Antibody variants against a Pseudoalteromonas TnsA endonuclease N-terminal domain-containing protein

Target sequence: MCLVESSLEYDACFHFEYSPKIKSFEAQPLGFMYEFEGKSNRYTPDFLLTNTSNKQQLIEIKPKYKTESSDFIARFTQKRKTAREELGIDLVLVTDAQICIEPMLDNLKLLHQYAGYQALTELQLTILNLLARYKKLRVGELTQLIKVTVGDIFSSICRLLTLGKISSDLSSKLSLDSLVWCDE

Starting antibody Fv: VH: EVQLVQSGAEVKKPGESLKISCKGSGYTFTDHPLGWVRQMPGKGLEWMGYIFLRVGDTRYSEKFKVQVTISADKSISTAYLQWSSLKASDTAMYYCARGTPIKYTPIDFDVWGQGTLVTVSS VL: DIVMTQTPLSLSVTPGQPASISCRSSQSLKNPQGKNDLHWYLQKPGQSPQLLIYEASNRFSGVPDRFSGSGSGTDFTLKISRVEAEDVGVYYCMQTRELPGTFGQGTKVEIK

Antibody residues carry H: (heavy) or L: (light), target residues have no prefix, and numbering is sequential along each chain. All structures and binding effects here are inferred by computation, not observed in experiments.

The site is largely helical. The heavy-chain CDR loops meet Y134 and the stretch from E141 to K147, with CDR-H3 also reaching E122, L130 and R133. The light chain lies along L125, N129 and R133. Each round edits the working design, the best variant so far.

1. What happens with H:F to R at position 52 and L:R to Y at position 97? Result: Predicted binding is greatly reduced. H:F52 had packed against Y134, E141, Q144 and L145, while L:R97 hydrogen-bonded to N129. A charged arginine may suit that partly hydrophobic patch poorly, but the variant cannot be placed reliably, and neither edit is isolated.

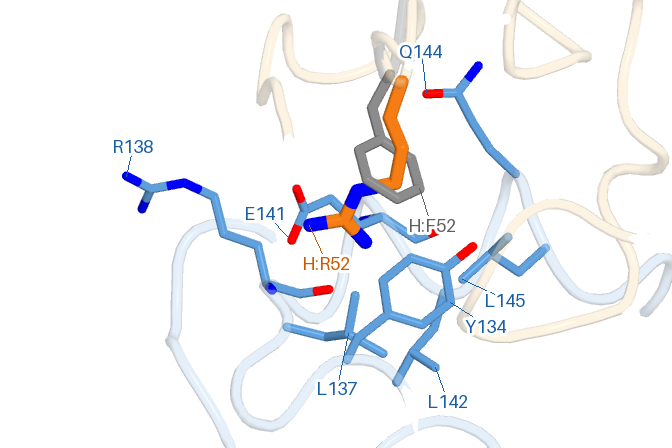
H:F52 (gray) to R (orange), laid onto the earlier pose, with target residues (blue) including Y134, E141, Q144 and L145. Only one of the repeated predictions is pictured each time, with dashes for its possible hydrogen bonds; the text counts only contacts that most of the models share.

2. What does L:P to L at position 32 do? Result: Predicted binding is improved, and this becomes the working design. The CDR-L1 proline rested against N129. Leucine also reaches L128 and adds a backbone hydrogen bond to N129. Its longer nonpolar side chain and its backbone NH, which proline lacks, probably both help.

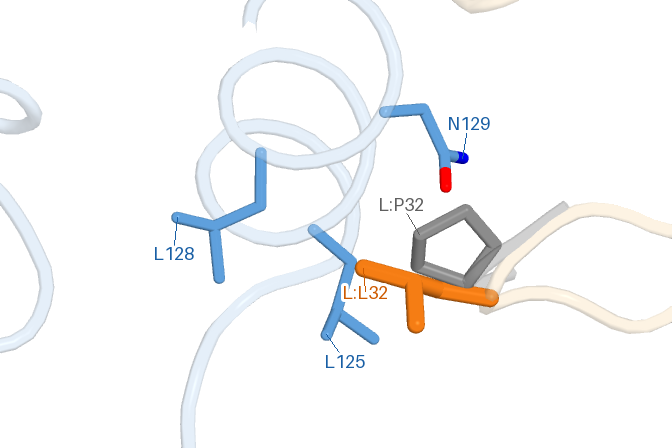
L:P32 to L beside target L125, L128 and N129.

3. How about H:P to H at position 33 with L:Q to Y at position 33? Result: The pair sharply reduces predicted binding. H:P33 had rested on Q144, while L:Q33 touched L125 and hydrogen-bonded to N129 and the E122 backbone. Either larger ring could crowd the site, though no dependable pose is available to show it.

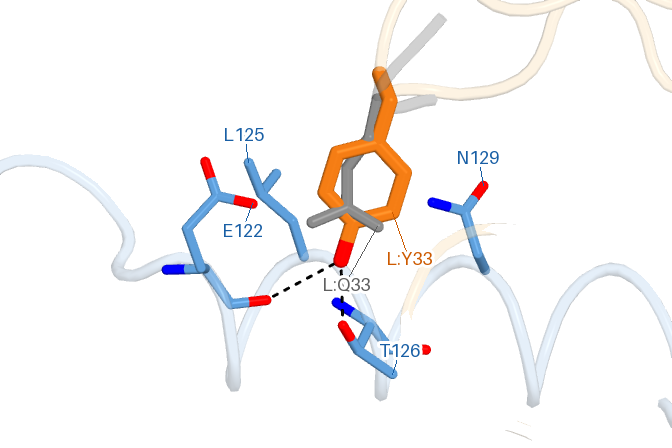
L:Q33 to Y beside target E122, L125, T126 and N129.

4. What follows from H:L to P at position 53? Result: Predicted binding is essentially unchanged, so leucine stays. Its backbone hydrogen bond to Q144 gives way to a glancing contact, suggesting that this CDR-H2 bond is dispensable.

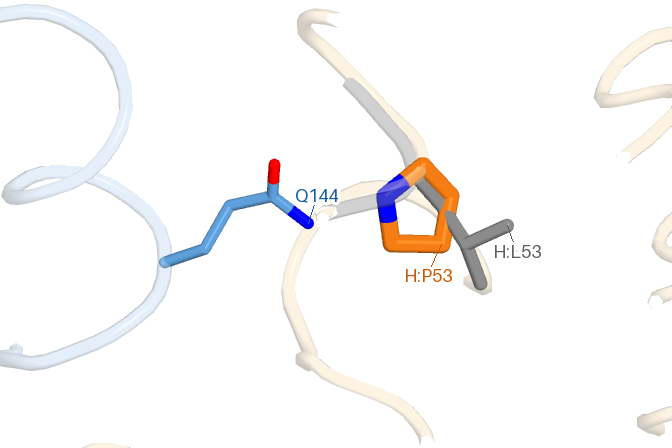
H:L53 to P beside target Q144.

5. How does H:Y to E at position 104 fare? Result: It leaves predicted binding about the same and is not kept. The CDR-H3 tyrosine lay against E122 and L123, whereas glutamate only grazes T126, L145 and I146. A new hydrogen bond from L:Q33 to E122 may offset the lost packing.

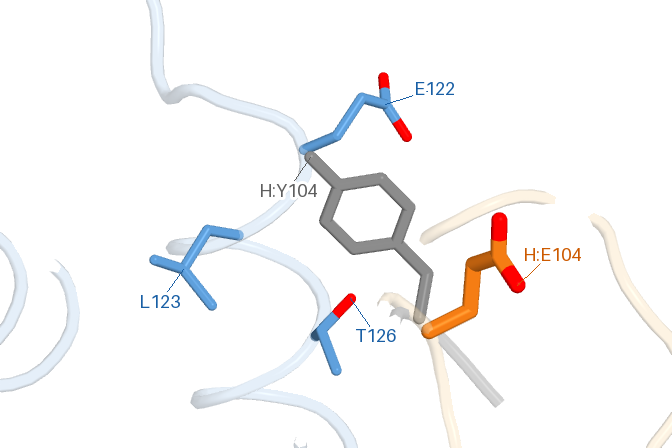
H:Y104 to E near target E122, L123 and T126.

6. What comes of H:I to Y at position 102 and L:T to E at position 96? Result: Predicted binding hardly changes, and neither edit is retained. H:Y102 keeps the backbone-to-backbone hydrogen bond with K147, and L:E96 keeps the packing and backbone bond with R133. Reliance on the backbone plausibly leaves these side chains free to vary.

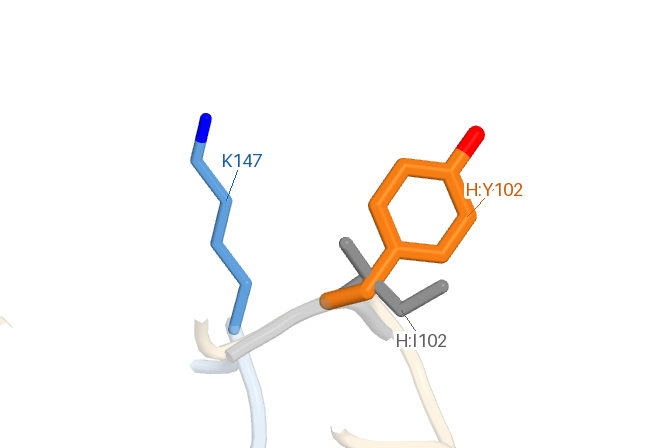
H:I102 to Y beside target K147.

7. What about H:D to E at position 57 with H:P to L at position 106? Result: Predicted binding is reduced. H:E57 preserves the salt bridge to R138. Where proline sat against L145, however, H:L106 only brushes Y134, Q144 and L145, and H:F52 trades Q144 for L137. Looser packing at H:106 is the likelier cause.

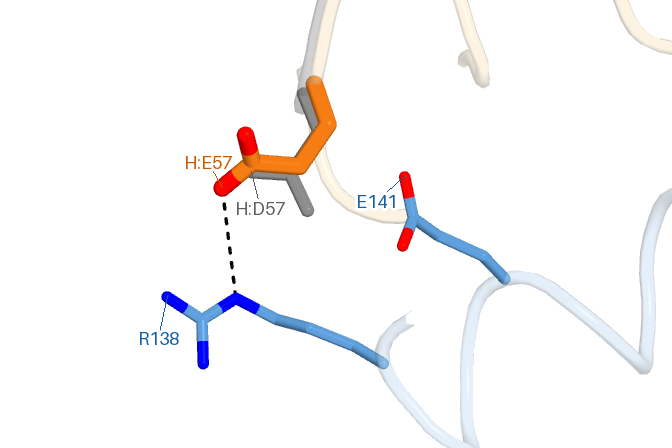
H:D57 to E beside target R138 and E141.

8. What do H:L to N at position 53 and H:G to V at position 99 do? Result: Together they improve predicted binding, and both join the working design. H:N53 hydrogen-bonds to Q144 through its side chain, replacing leucine's backbone bond, while H:R54 loses its own backbone bond there. Neither residue at H:99 contacts the target steadily, but valine might stiffen CDR-H3, where H:Y104 now reaches V148. Either edit could be responsible.

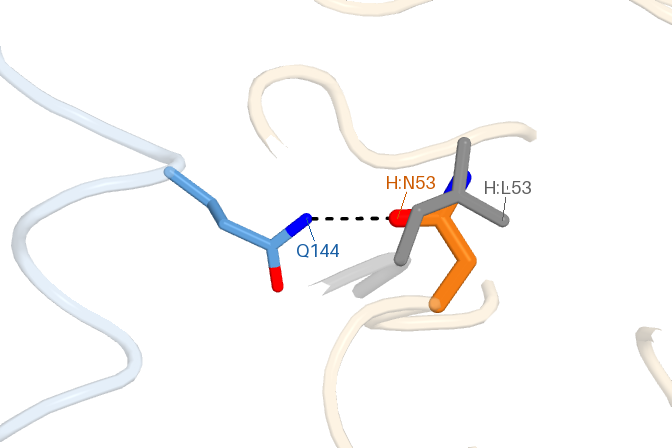
H:L53 to N beside target Q144.

9. How do H:Y to N at position 104 and L:T to Q at position 96 fare? Result: With predicted binding about unchanged, the working design stands. H:N104 exchanges packing on E122, L123 and V148 for a backbone hydrogen bond to T126, and L:Q96 holds R133 as before. The ring at H:104 again appears optional.

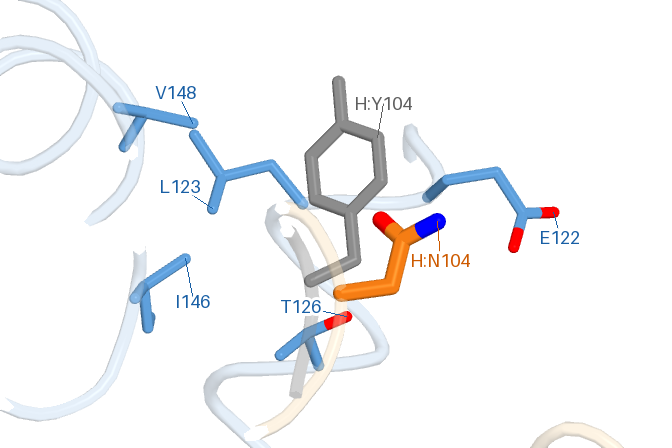
H:Y104 to N near target E122, L123, T126 and V148.

10. What happens with H:I to Q at position 102 and H:P to W at position 106? Result: This variant has reduced predicted binding. H:Q102 retains the backbone bond with K147. H:W106 keeps proline's contact with L130 but loses L145, and L:T96 loses its backbone bond to R133. As in round 7, a bulkier residue seems to fit less well than compact, rigid proline.

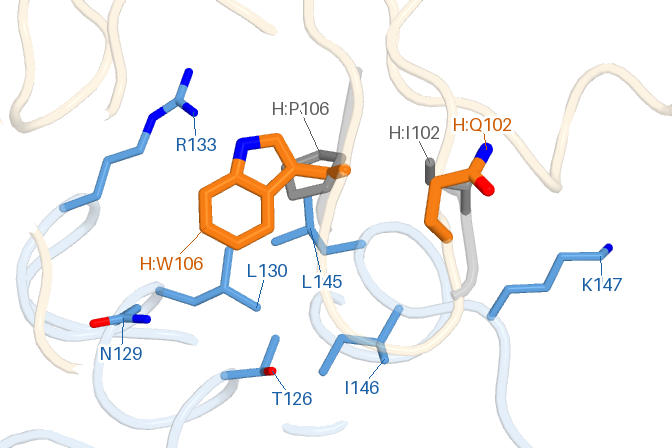
H:P106 to W and H:I102 to Q near target L130, R133, L145 and K147.

11. What follows from H:Y to F at position 104 and H:D to Y at position 108? Result: Predicted binding is greatly reduced. H:F104 still lies against E122 and L123, but H:Y108 forfeits the salt bridge to R133 and finds no lasting contact. Nearby, H:I102 loses its bond with K147 and H:P106 leaves L130. Since H:104 tolerates larger changes, replacing the aspartate probably unseats the loop.

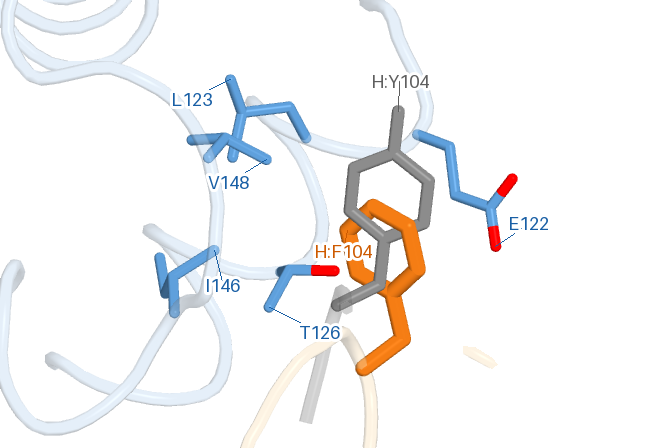
H:Y104 to F near target E122, L123, T126 and V148.

12. What does H:D to T at position 31 do? Result: Predicted binding is effectively unchanged, and aspartate stays. Both residues merely skim T143 and Q144, so this CDR-H1 side chain seems to contribute little.

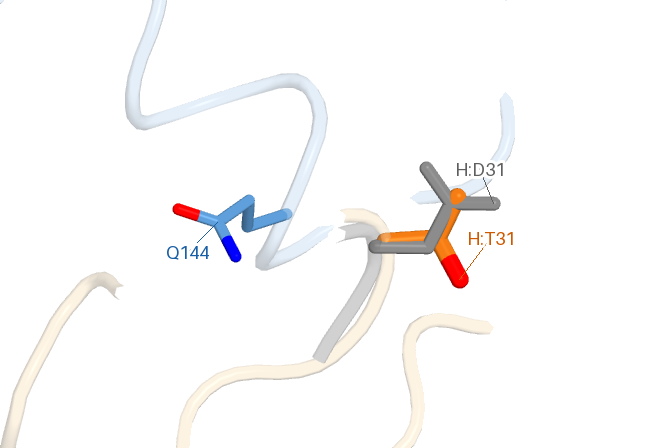
H:D31 to T near target Q144.

13. How about H:D to T at position 57 with L:L to Q at position 99? Result: Predicted binding remains about level, and both edits are set aside. H:T57 gives up the R138 salt bridge but replaces a close approach of like charges at E141 with a hydrogen bond, possibly an even trade. L:Q99 keeps leucine's packing on Y134 but not on R133.

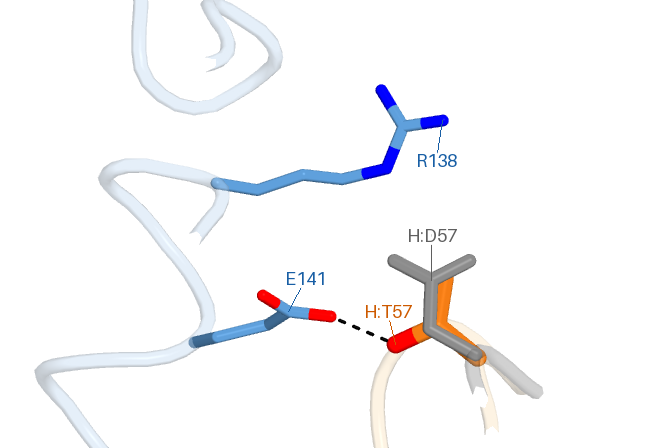
H:D57 to T beside target R138 and E141.

14. What comes of H:R to D at position 59 and H:I to Q at position 102? Result: The pair leaves predicted binding nearly unchanged and is not kept. The backbone bond with K147 persists, but H:D59 loses arginine's salt bridge to E141 and hydrogen bond to the K136 backbone. The contacts do not explain why this costs so little.

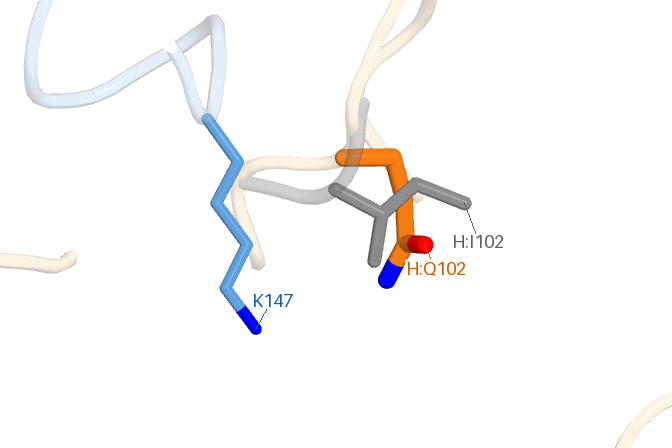
H:I102 to Q beside target K147.

15. What do H:N to T at position 53 and H:V to M at position 55 do? Result: Predicted binding is improved, and both edits are kept. H:T53 hydrogen-bonds to Q144 through its backbone as well as its side chain, and H:R54 regains its backbone bond there. Valine scarcely reached R138, whereas the longer methionine packs against it, although H:D57 loses its packing there. Either edit, or both, may supply the gain.

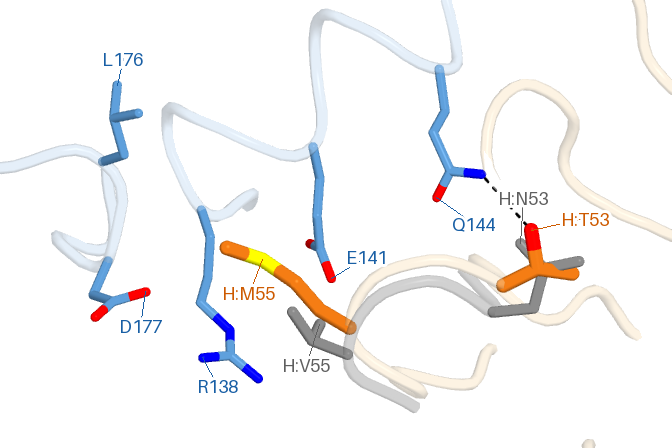
H:V55 to M and H:N53 to T near target R138, E141 and Q144.

The best design comes from round 15 and carries L:L32, H:T53, H:M55 and H:V99. Its predicted binding is greatly improved over the start.

Final sequence: VH: EVQLVQSGAEVKKPGESLKISCKGSGYTFTDHPLGWVRQMPGKGLEWMGYIFTRMGDTRYSEKFKVQVTISADKSISTAYLQWSSLKASDTAMYYCARVTPIKYTPIDFDVWGQGTLVTVSS VL: DIVMTQTPLSLSVTPGQPASISCRSSQSLKNLQGKNDLHWYLQKPGQSPQLLIYEASNRFSGVPDRFSGSGSGTDFTLKISRVEAEDVGVYYCMQTRELPGTFGQGTKVEIK

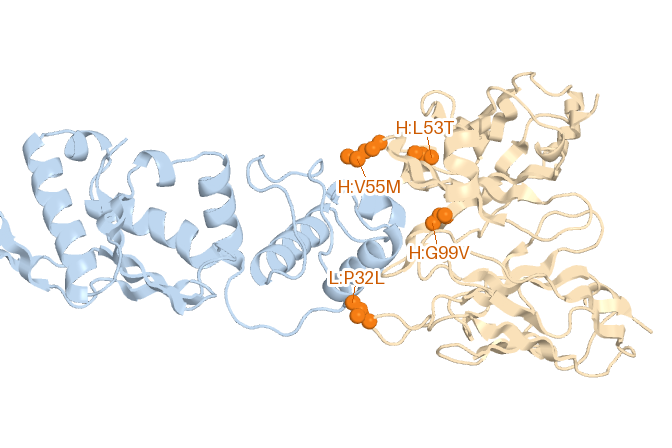
The final complex, with the target pale blue, the antibody pale orange and side chains that differ from the start as orange spheres.

The predictions favor an acidic H:D108 facing R133, a compact H:P106 against L130 and L145, and an aromatic H:F52 against Y134 and L145. They also favor a small polar side chain at H:53 for Q144 and a long nonpolar one at H:55 for the hydrocarbon stem of R138, with H:V99 possibly supporting CDR-H3. All of these are inferred from paired edits. Only leucine at L:32, against L128 and N129, shows a predicted benefit on its own.

There is room to vary H:31, H:104 and the backbone-bonded H:102 and L:96, and the salt bridges at H:57 and H:59 appear expendable. The predictions argue against bulk at H:106, tyrosine at H:108, and the pairings of H:R52 with L:Y97 and H:H33 with L:Y33.